# Designing a minibinder for a phage gp6-like head-tail connector protein

The target is a phage gp6-like head-tail connector protein from Bacillota.

Target sequence: MKISDVTIDDLKEYAHVYHNEDDKLFTSILAAGKSYIKGYTGLSIEKMDELEDITIVLFVLSNEMYDNRTFSVQDDKVNFVVKSILDMHSINLL

Starting minibinder: GEEKDYGRLVDIYIEVKEELVEINEDYSPRTKKSARILLRLMRKKLKKLDPETQRRILKRNVLNAIAVAENMGPVGSSVRRRLKEIEEALDQ

Computed backbone of the complex, before any changes:
Amino acid sequence: MKISDVTIDDLKEYAHVYHNEDDKLFTSILAAGKSYIKGYTGLSIEKMDELEDITIVLFVLSNEMYDNRTFSVQDDKVNFVVKSILDMHSINLL
Amino acid sequence: GEEKDYGRLVDIYIEVKEELVEINEDYSPRTKKSARILLRLMRKKLKKLDPETQRRILKRNVLNAIAVAENMGPVGSSVRRRLKEIEEALDQ
């Protein structure tokens, strides 16, 4: 699945959410997750769509935001495996 | 060659990170499952890289993982020691 094809229904299924009461939060989470990944890596959306592991990263970040009832990514709380993947794709960052 | 065989260090590093994922009390079972998938994909990607790029990425990731293990306190001390052994091997 390409990251640009991810919908809030995909995020809800990953999080085991089967009601619609949090749809506005999921919309914000989806935007925040993509923005964080793009800002961290410096990749274009077209490049991100080529990377299946980047899509998995979005699901992990989104579920963590939902569990914490937030729509912002706290860099110091990001899963260390997620950071490892993002770092690998951000070869120009030191 | 034995002198610059980073493929084995990639395998050891991924195994150590898998252990670090499993001992993390803050990760839900779903998070641990996704992290295992990410580590499998990372292993595949790292093994396709040229040796210099492998070393550079391993060094950066090992240093970050040492910091993570230190923040876990005593539960992370065995993992931290193993990561330092990898770091030393990379510095040869």

All structures and binding outcomes here are computed predictions, not experimental measurements.

## S34W and V68L

The binder's Ser34, in helix 2, hydrogen-bonds to the target's Tyr14, and its Val68, in helix 3, rests against the target's Phe80. With S34W and V68L, the binder is predicted to grip the target worse. No reliable complex emerges. Tryptophan may be too bulky for the serine's place, though either replacement could be responsible.

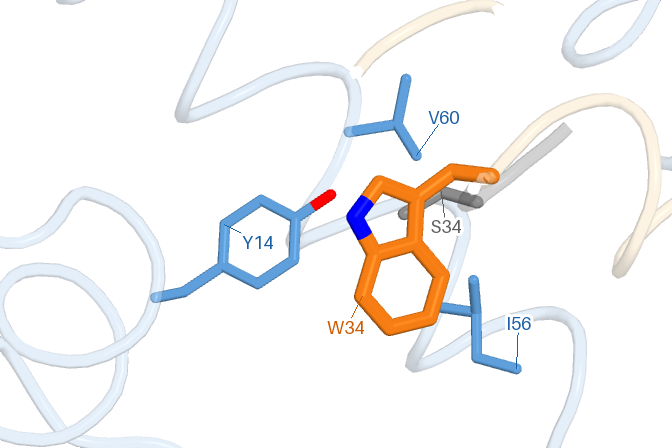
S34W near the target's Tyr14, Ile56 and Val60, with the old side chain gray, the new one orange and target residues blue. Dashes in these pictures mark polar contacts in a single prediction; the text follows the consensus of the predictions, so the two can differ.

## L39R and M42I

In binder helix 2, Leu39 touches the target's Val81, while Met42 lies across its Ser84, Ile85 and Met88. Grafting L39R and M42I onto the running best greatly loosens its predicted grip. The binding position becomes uncertain. Burying a charge against Val81 is plausibly costly, and branched isoleucine may fit poorly too.

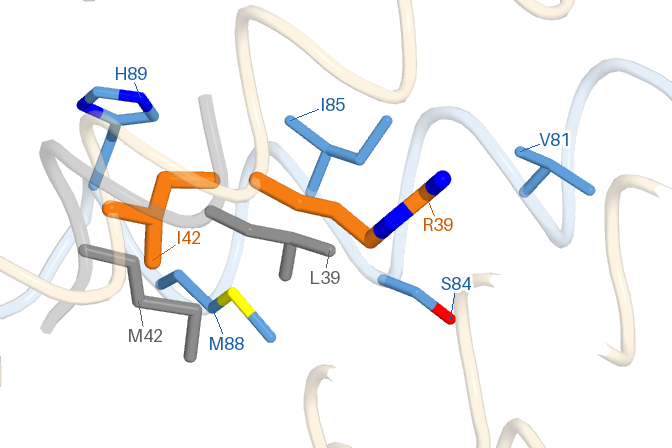
M42I and L39R beside the target's Val81, Ile85 and Met88.

## K45M and R56Y

The binder's Lys45 forms a salt bridge with the target's Asp53 and leans on its Met88 and His89; binder Arg56 makes no lasting contact. If K45M and R56Y are made, binding is likely to be much poorer. The model finds no convincing arrangement. Methionine cannot pair with a carboxylate, making the lost charge the natural suspect.

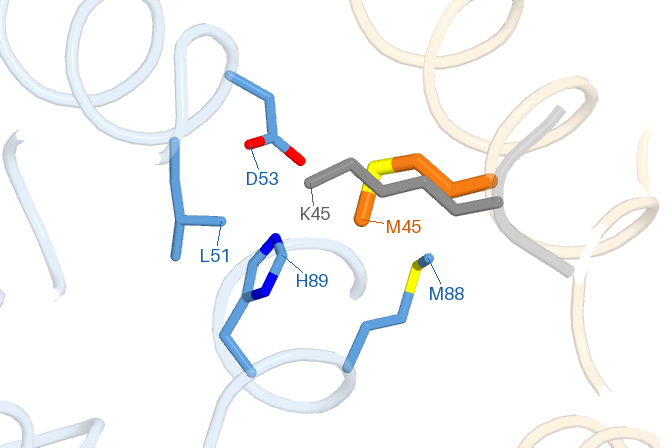
K45M with the target's Asp53, Met88 and His89.

## A35S, L41M, K45R and N61Q

On the binder, Ala35 touches target Val81, Leu41 meets target Asp53, Lys45 pairs with that same aspartate, and Asn61 hydrogen-bonds to target Ser84. With A35S, L41M, K45R and N61Q, the modelled grip is far better, and this variant becomes the running best.

Ser35 stays against Val81 and adds a hydrogen bond to the target's Asn79. Met41 extends its reach to the target's Glu52 and Ile56. Arg45 preserves the salt bridge, and Gln61 bonds to the backbone of Ser84. The binder's Arg60 meanwhile stops packing against target Asp87. Added polar anchoring and broader packing could explain the gain, but no single replacement can claim it.

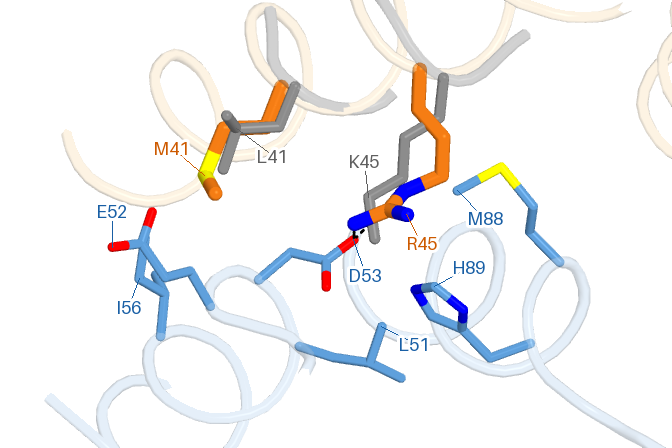
K45R and L41M among the target's Glu52, Asp53, Ile56, Met88 and His89.

## I37E and R60D

The binder's Ile37 and Arg60 only graze the target, at Ile56 and Leu93 respectively. Grafting I37E and R60D onto the running best leaves its predicted grip about the same, so neither is kept. Glu37 settles against Ile56, and Asp60 still just brushes Leu93. Both positions probably lie at the rim, where water can accommodate a new charge.

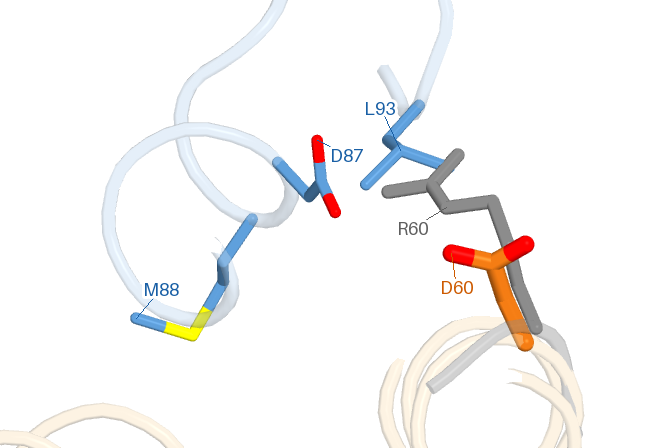
R60D near the target's Asp87, Met88 and Leu93.

## L20I and L38V

Leu20, in binder helix 1, contacts the target's Phe80. Leu38, in helix 2, nestles among the target's Asp53, Ile56, Val57, Val81 and Ile85. If L20I and L38V are made, binding is expected to be far poorer. No dependable complex is found. Shorter valine would probably underfill this largely hydrophobic hollow, although the reshaped side chain at 20 may contribute.

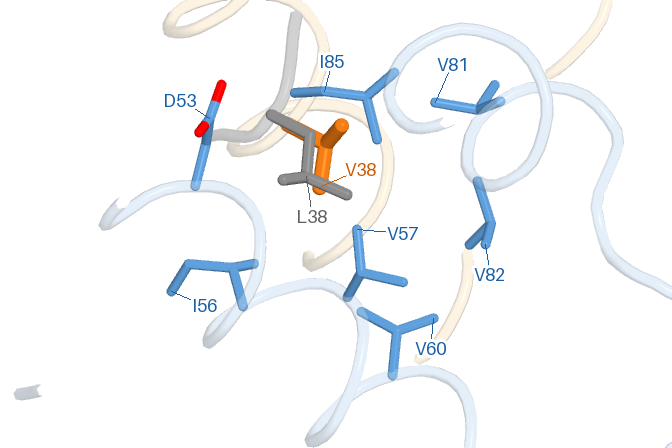
L38V amid the target's Ile56, Val57, Val81 and Ile85.

## M42F and I57S

The binder's Met42 covers target Ser84, Ile85 and Met88, and its Ile57 lightly touches Met88. With M42F and I57S, the binder is predicted to hold the target far less well. Phe42 retains the methionine's partners, while Ser57 falls out of contact. Binder Arg45 gains packing against target Asp53 as Leu38 loses it. These modest shifts hardly explain the drop; the rigid ring may crowd the interface, or serine may weaken the binder's core.

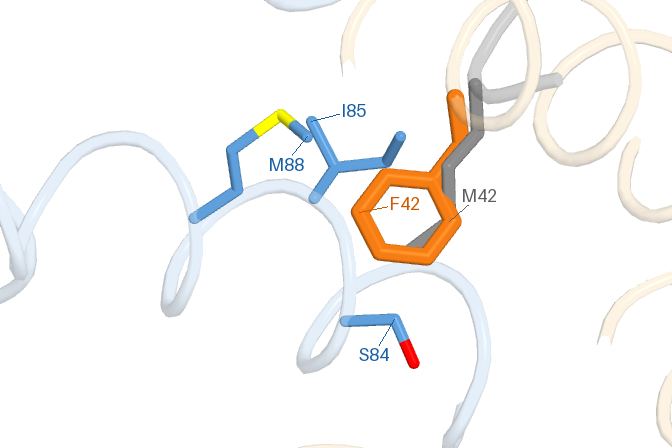
M42F against the target's Ser84, Ile85 and Met88.

## V21I, R30F, T31M and L46W

Binder Val21 sits on target Phe80, and binder Leu46 on target Met88. The binder's Arg30 packs against the target's Tyr14 and Ala15, hydrogen-bonding to the Tyr14 backbone and to His16, while its Thr31 skims target Glu64 and Asn79. Grafting V21I, R30F, T31M and L46W onto the running best sharply loosens its computed grip. The binder has no clear placement. So much added bulk, along with the removal of arginine's donors, leaves the cause unresolved.

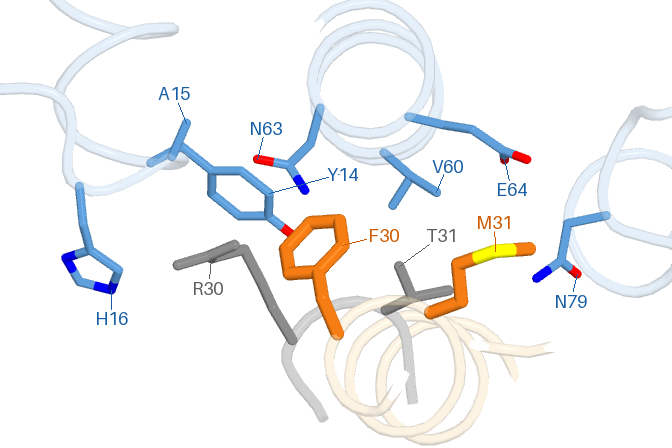
R30F and T31M near the target's Tyr14, His16, Glu64 and Asn79.

## R30F and T31E

Here the binder's Arg30, bonded to target Tyr14 and His16, changes together with Thr31, on the fringe of target Glu64 and Asn79. If R30F and T31E are made, binding is likely to be poorer. Phe30 packs against the target's Tyr14 and Asn63 but offers no hydrogen bond, and Glu31 brings its negative charge close to Glu64. Binder Ile57 packs more firmly on target Met88. Lost hydrogen bonding seems a reasonable explanation, with repulsion possibly adding to it.

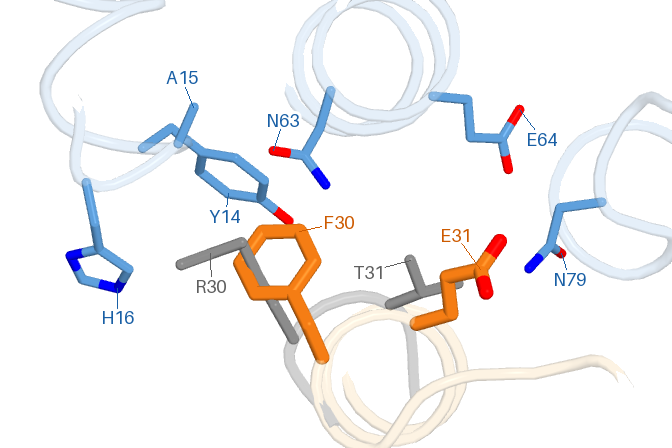
R30F and T31E with the target's Tyr14, Asn63 and Glu64.

## Y27H and L39K

Tyr27, in a binder loop, lies against the target's Asn79 and Phe80 and hydrogen-bonds to the Phe80 backbone. Binder Leu39 contacts target Val81. With Y27H and L39K, the predicted grip is far worse. No trustworthy binding mode appears. As with arginine earlier, a charge at 39 probably suits Val81 badly, but histidine's share is unknown.

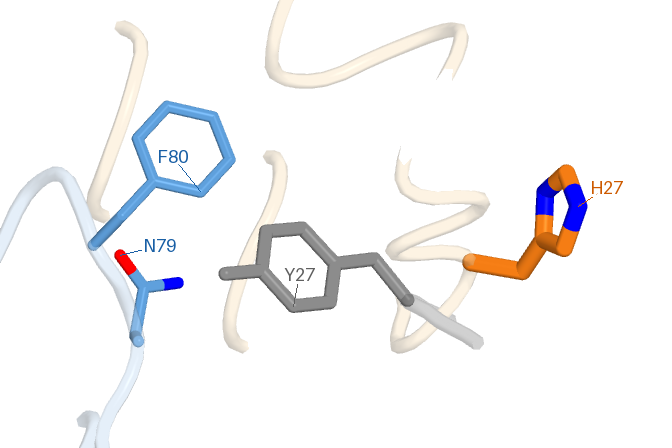
Y27H beside the target's Asn79 and Phe80, with the variant superimposed on the earlier design's pose.

## Y27L and S34T

The binder's Tyr27 engages target Asn79 and Phe80, and its Ser34 bonds to target Tyr14. Grafting Y27L and S34T onto the running best leaves its modelled grip essentially unchanged, and the variant is set aside. Leu27 makes only glancing contact. Thr34 keeps the hydrogen bond and adds packing against the target's Val60. Either the tyrosine is dispensable, or threonine's extra methyl offsets its loss.

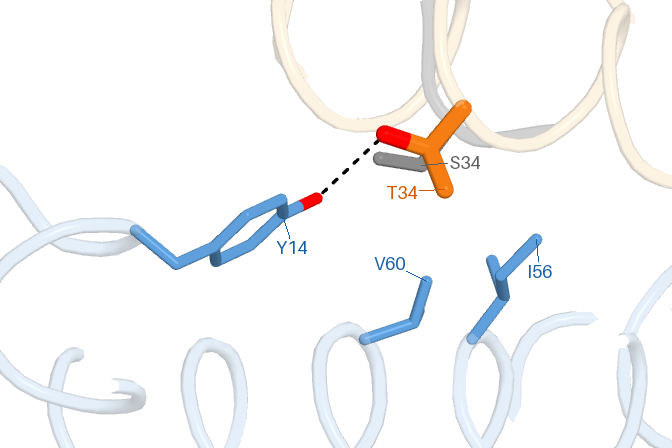
S34T between the target's Tyr14, Ile56 and Val60.

## L20W and R30L

Binder Leu20 rests on target Phe80, while binder Arg30 donates hydrogen bonds to target Tyr14 and His16. If L20W and R30L are made, binding is expected to be weaker. Trp20 still meets Phe80, and Leu30 merely packs against Tyr14. As with phenylalanine, a nonpolar residue at 30 gives up the hydrogen bonds, which may matter more than the larger ring at 20.

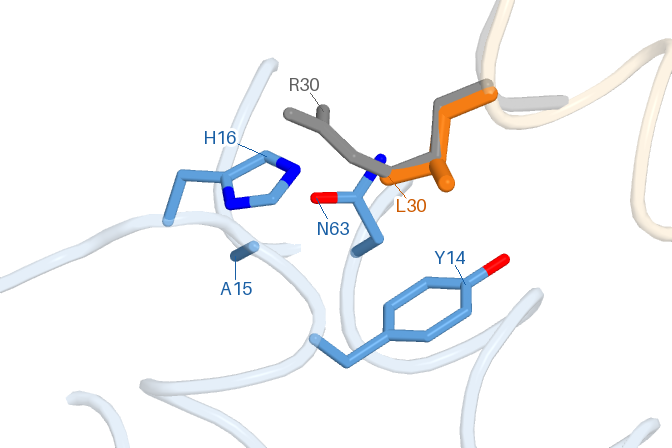
R30L near the target's Tyr14, Ala15 and His16.

## L20Q, N24D, M42R and L46Y

The binder's Leu20 and, faintly, Asn24 touch target Phe80; its Met42 and Leu46 share target Met88. With L20Q, N24D, M42R and L46Y, the computed grip is much worse. The complex cannot be modelled with confidence. Polar and charged groups would now face greasy surfaces, probably shedding water without finding partners.

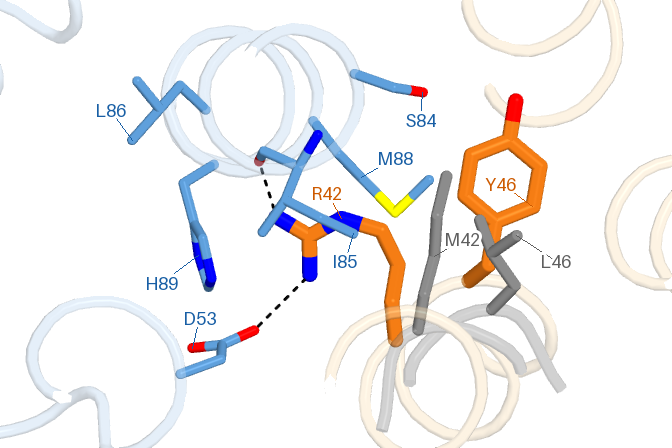
M42R and L46Y by the target's Ser84, Ile85 and Met88.

## R30Q and T31E

The binder's Arg30 spans target Tyr14, Ala15 and His16, and its Thr31 brushes target Glu64 and Asn79. Grafting R30Q and T31E onto the running best improves its predicted grip, and both are carried forward.

Gln30 gives up Ala15 and His16 but keeps the packing and backbone hydrogen bond at Tyr14. Glu31 now hydrogen-bonds to Asn79, despite the like charge of Glu64 nearby. This variant differs from R30F with T31E only at position 30, so glutamine outperforms phenylalanine here, probably because its amide can donate to the backbone. Which replacement drives the gain over the previous best remains open.

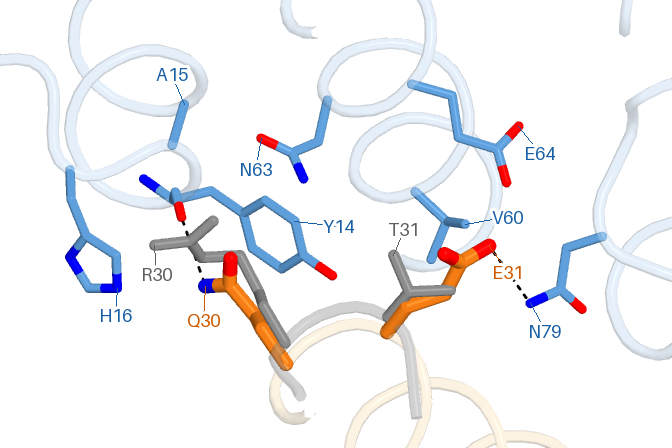
R30Q and T31E among the target's Tyr14, Glu64 and Asn79.

## L20S, Q30G, S35L and R45M

On the binder, Leu20 contacts target Phe80, Gln30 and Ser35 hydrogen-bond to target Tyr14 and Asn79, and Arg45 pairs with target Asp53. If L20S, Q30G, S35L and R45M are made, binding is likely to be far poorer. No credible docking remains. The new side chains cannot supply those polar links, and glycine may also destabilize helix 2.

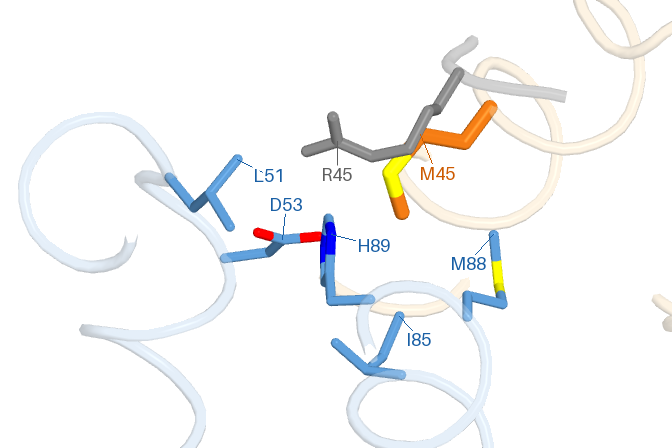
R45M beside the target's Asp53, Met88 and His89.

## V10I and M42L

Val10, in binder helix 1, has no persistent target contact, whereas Met42 touches the target's Ser84, Ile85 and Met88. With V10I and M42L, the binder is predicted to grip better, giving a new running best. Leu42 drops Ser84 but stays on Ile85 and Met88, and Ile10 remains off the interface. The contacts alone do not explain the gain. Leucine may fit more snugly, or Ile10 may firm up the fold.

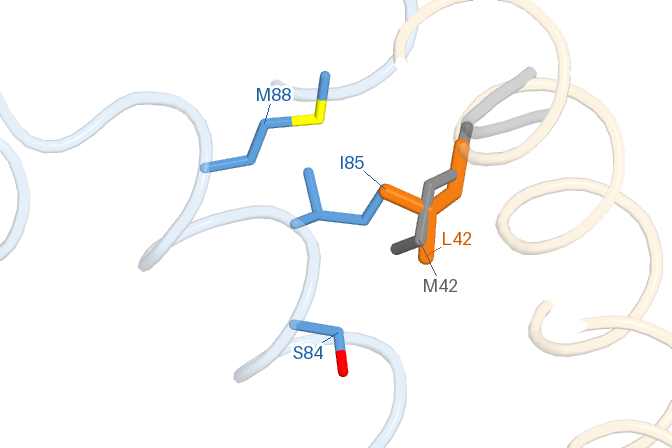
M42L with the target's Ser84, Ile85 and Met88.

## L63G and N64I

In binder helix 3, Leu63 makes no steady contact and Asn64 only grazes the target's Asp87. Grafting L63G and N64I onto the running best loosens its expected grip. Gly63 and Ile64 engage the target no further, although binder Arg60 gains a salt bridge to Asp87. The cost may lie within the binder, since glycine tends to weaken helices.

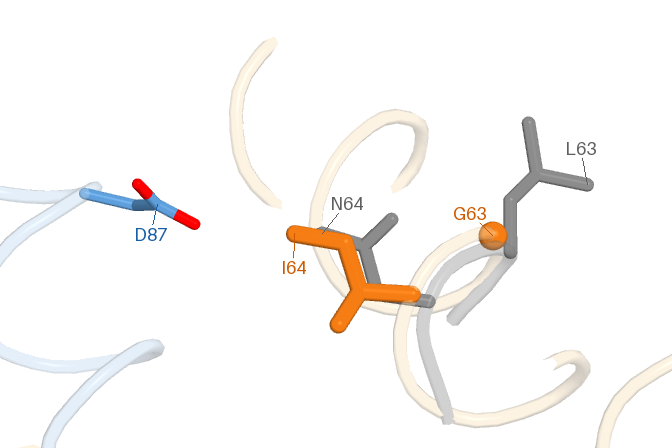
N64I and L63G near the target's Asp87.

## L42I and I57L

The binder's Leu42 sits against target Ile85 and Met88, with Ile57 just reaching Met88. If L42I and I57L are made, binding is predicted to be much poorer. Ile42 keeps the same partners, Leu57 loses its light touch, and binder Met41 gains packing against target Ile56. Little in these contacts accounts for the decline. Branching close to the backbone may be awkward at 42, consistent with the earlier M42I variant, but neither tests it alone.

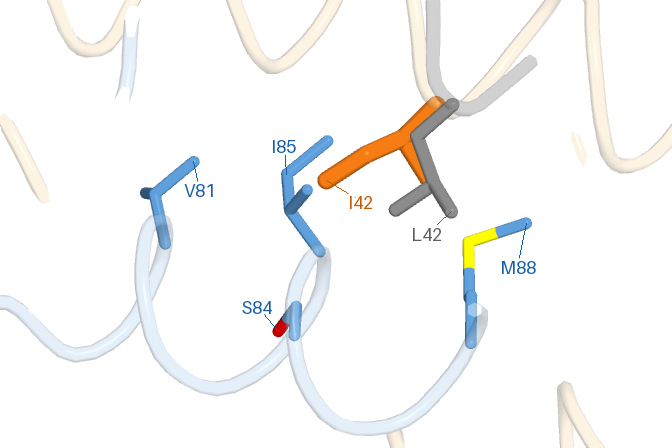
L42I near the target's Val81, Ile85 and Met88.

## The resulting design

The overall best carries V10I, R30Q, T31E, A35S, L41M, M42L, K45R and N61Q. It is predicted to bind far better than the starting design, with a confidently modelled interface.

Final sequence: GEEKDYGRLIDIYIEVKEELVEINEDYSPQEKKSSRILLRMLRKRLKKLDPETQRRILKRQVLNAIAVAENMGPVGSSVRRRLKEIEEALDQ

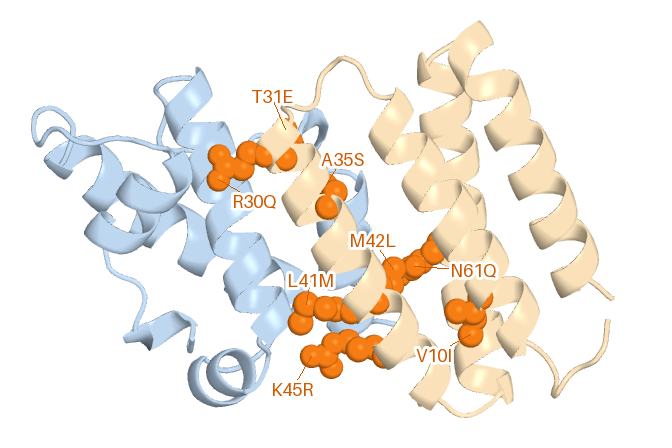
The final complex, with the target pale blue, the binder pale orange and side chains that differ from the start as orange spheres.

## What this target wants

The predictions favor a hydrophobic center carried by binder helix 2. Leu38 sits among the target's Ile56, Val57, Val81 and Ile85, Leu39 covers Val81, and Leu42 and Leu46 meet Met88. The binder's Leu20, Val21, Tyr27 and Val68 gather around target Phe80, where nonpolar surface appears appropriate.

Around this center, the models favor well-placed polar groups on the binder: a positive charge at 45 for target Asp53, a donor such as glutamine at 30 for the Tyr14 backbone, and a small hydroxyl residue at 34 for Tyr14. Glu31 and Ser35 bond to target Asn79, and Lys17 and Gln61 to target Ser84. Binder positions 37 and 60 appear tolerant.

The predictions argue against charges at binder positions 39 and 42, shrinking Leu38, isoleucine or phenylalanine at 42, nonpolar residues at 30 or 45, and glycine within helices. Because replacements came in groups, these preferences are mostly inferences from combinations.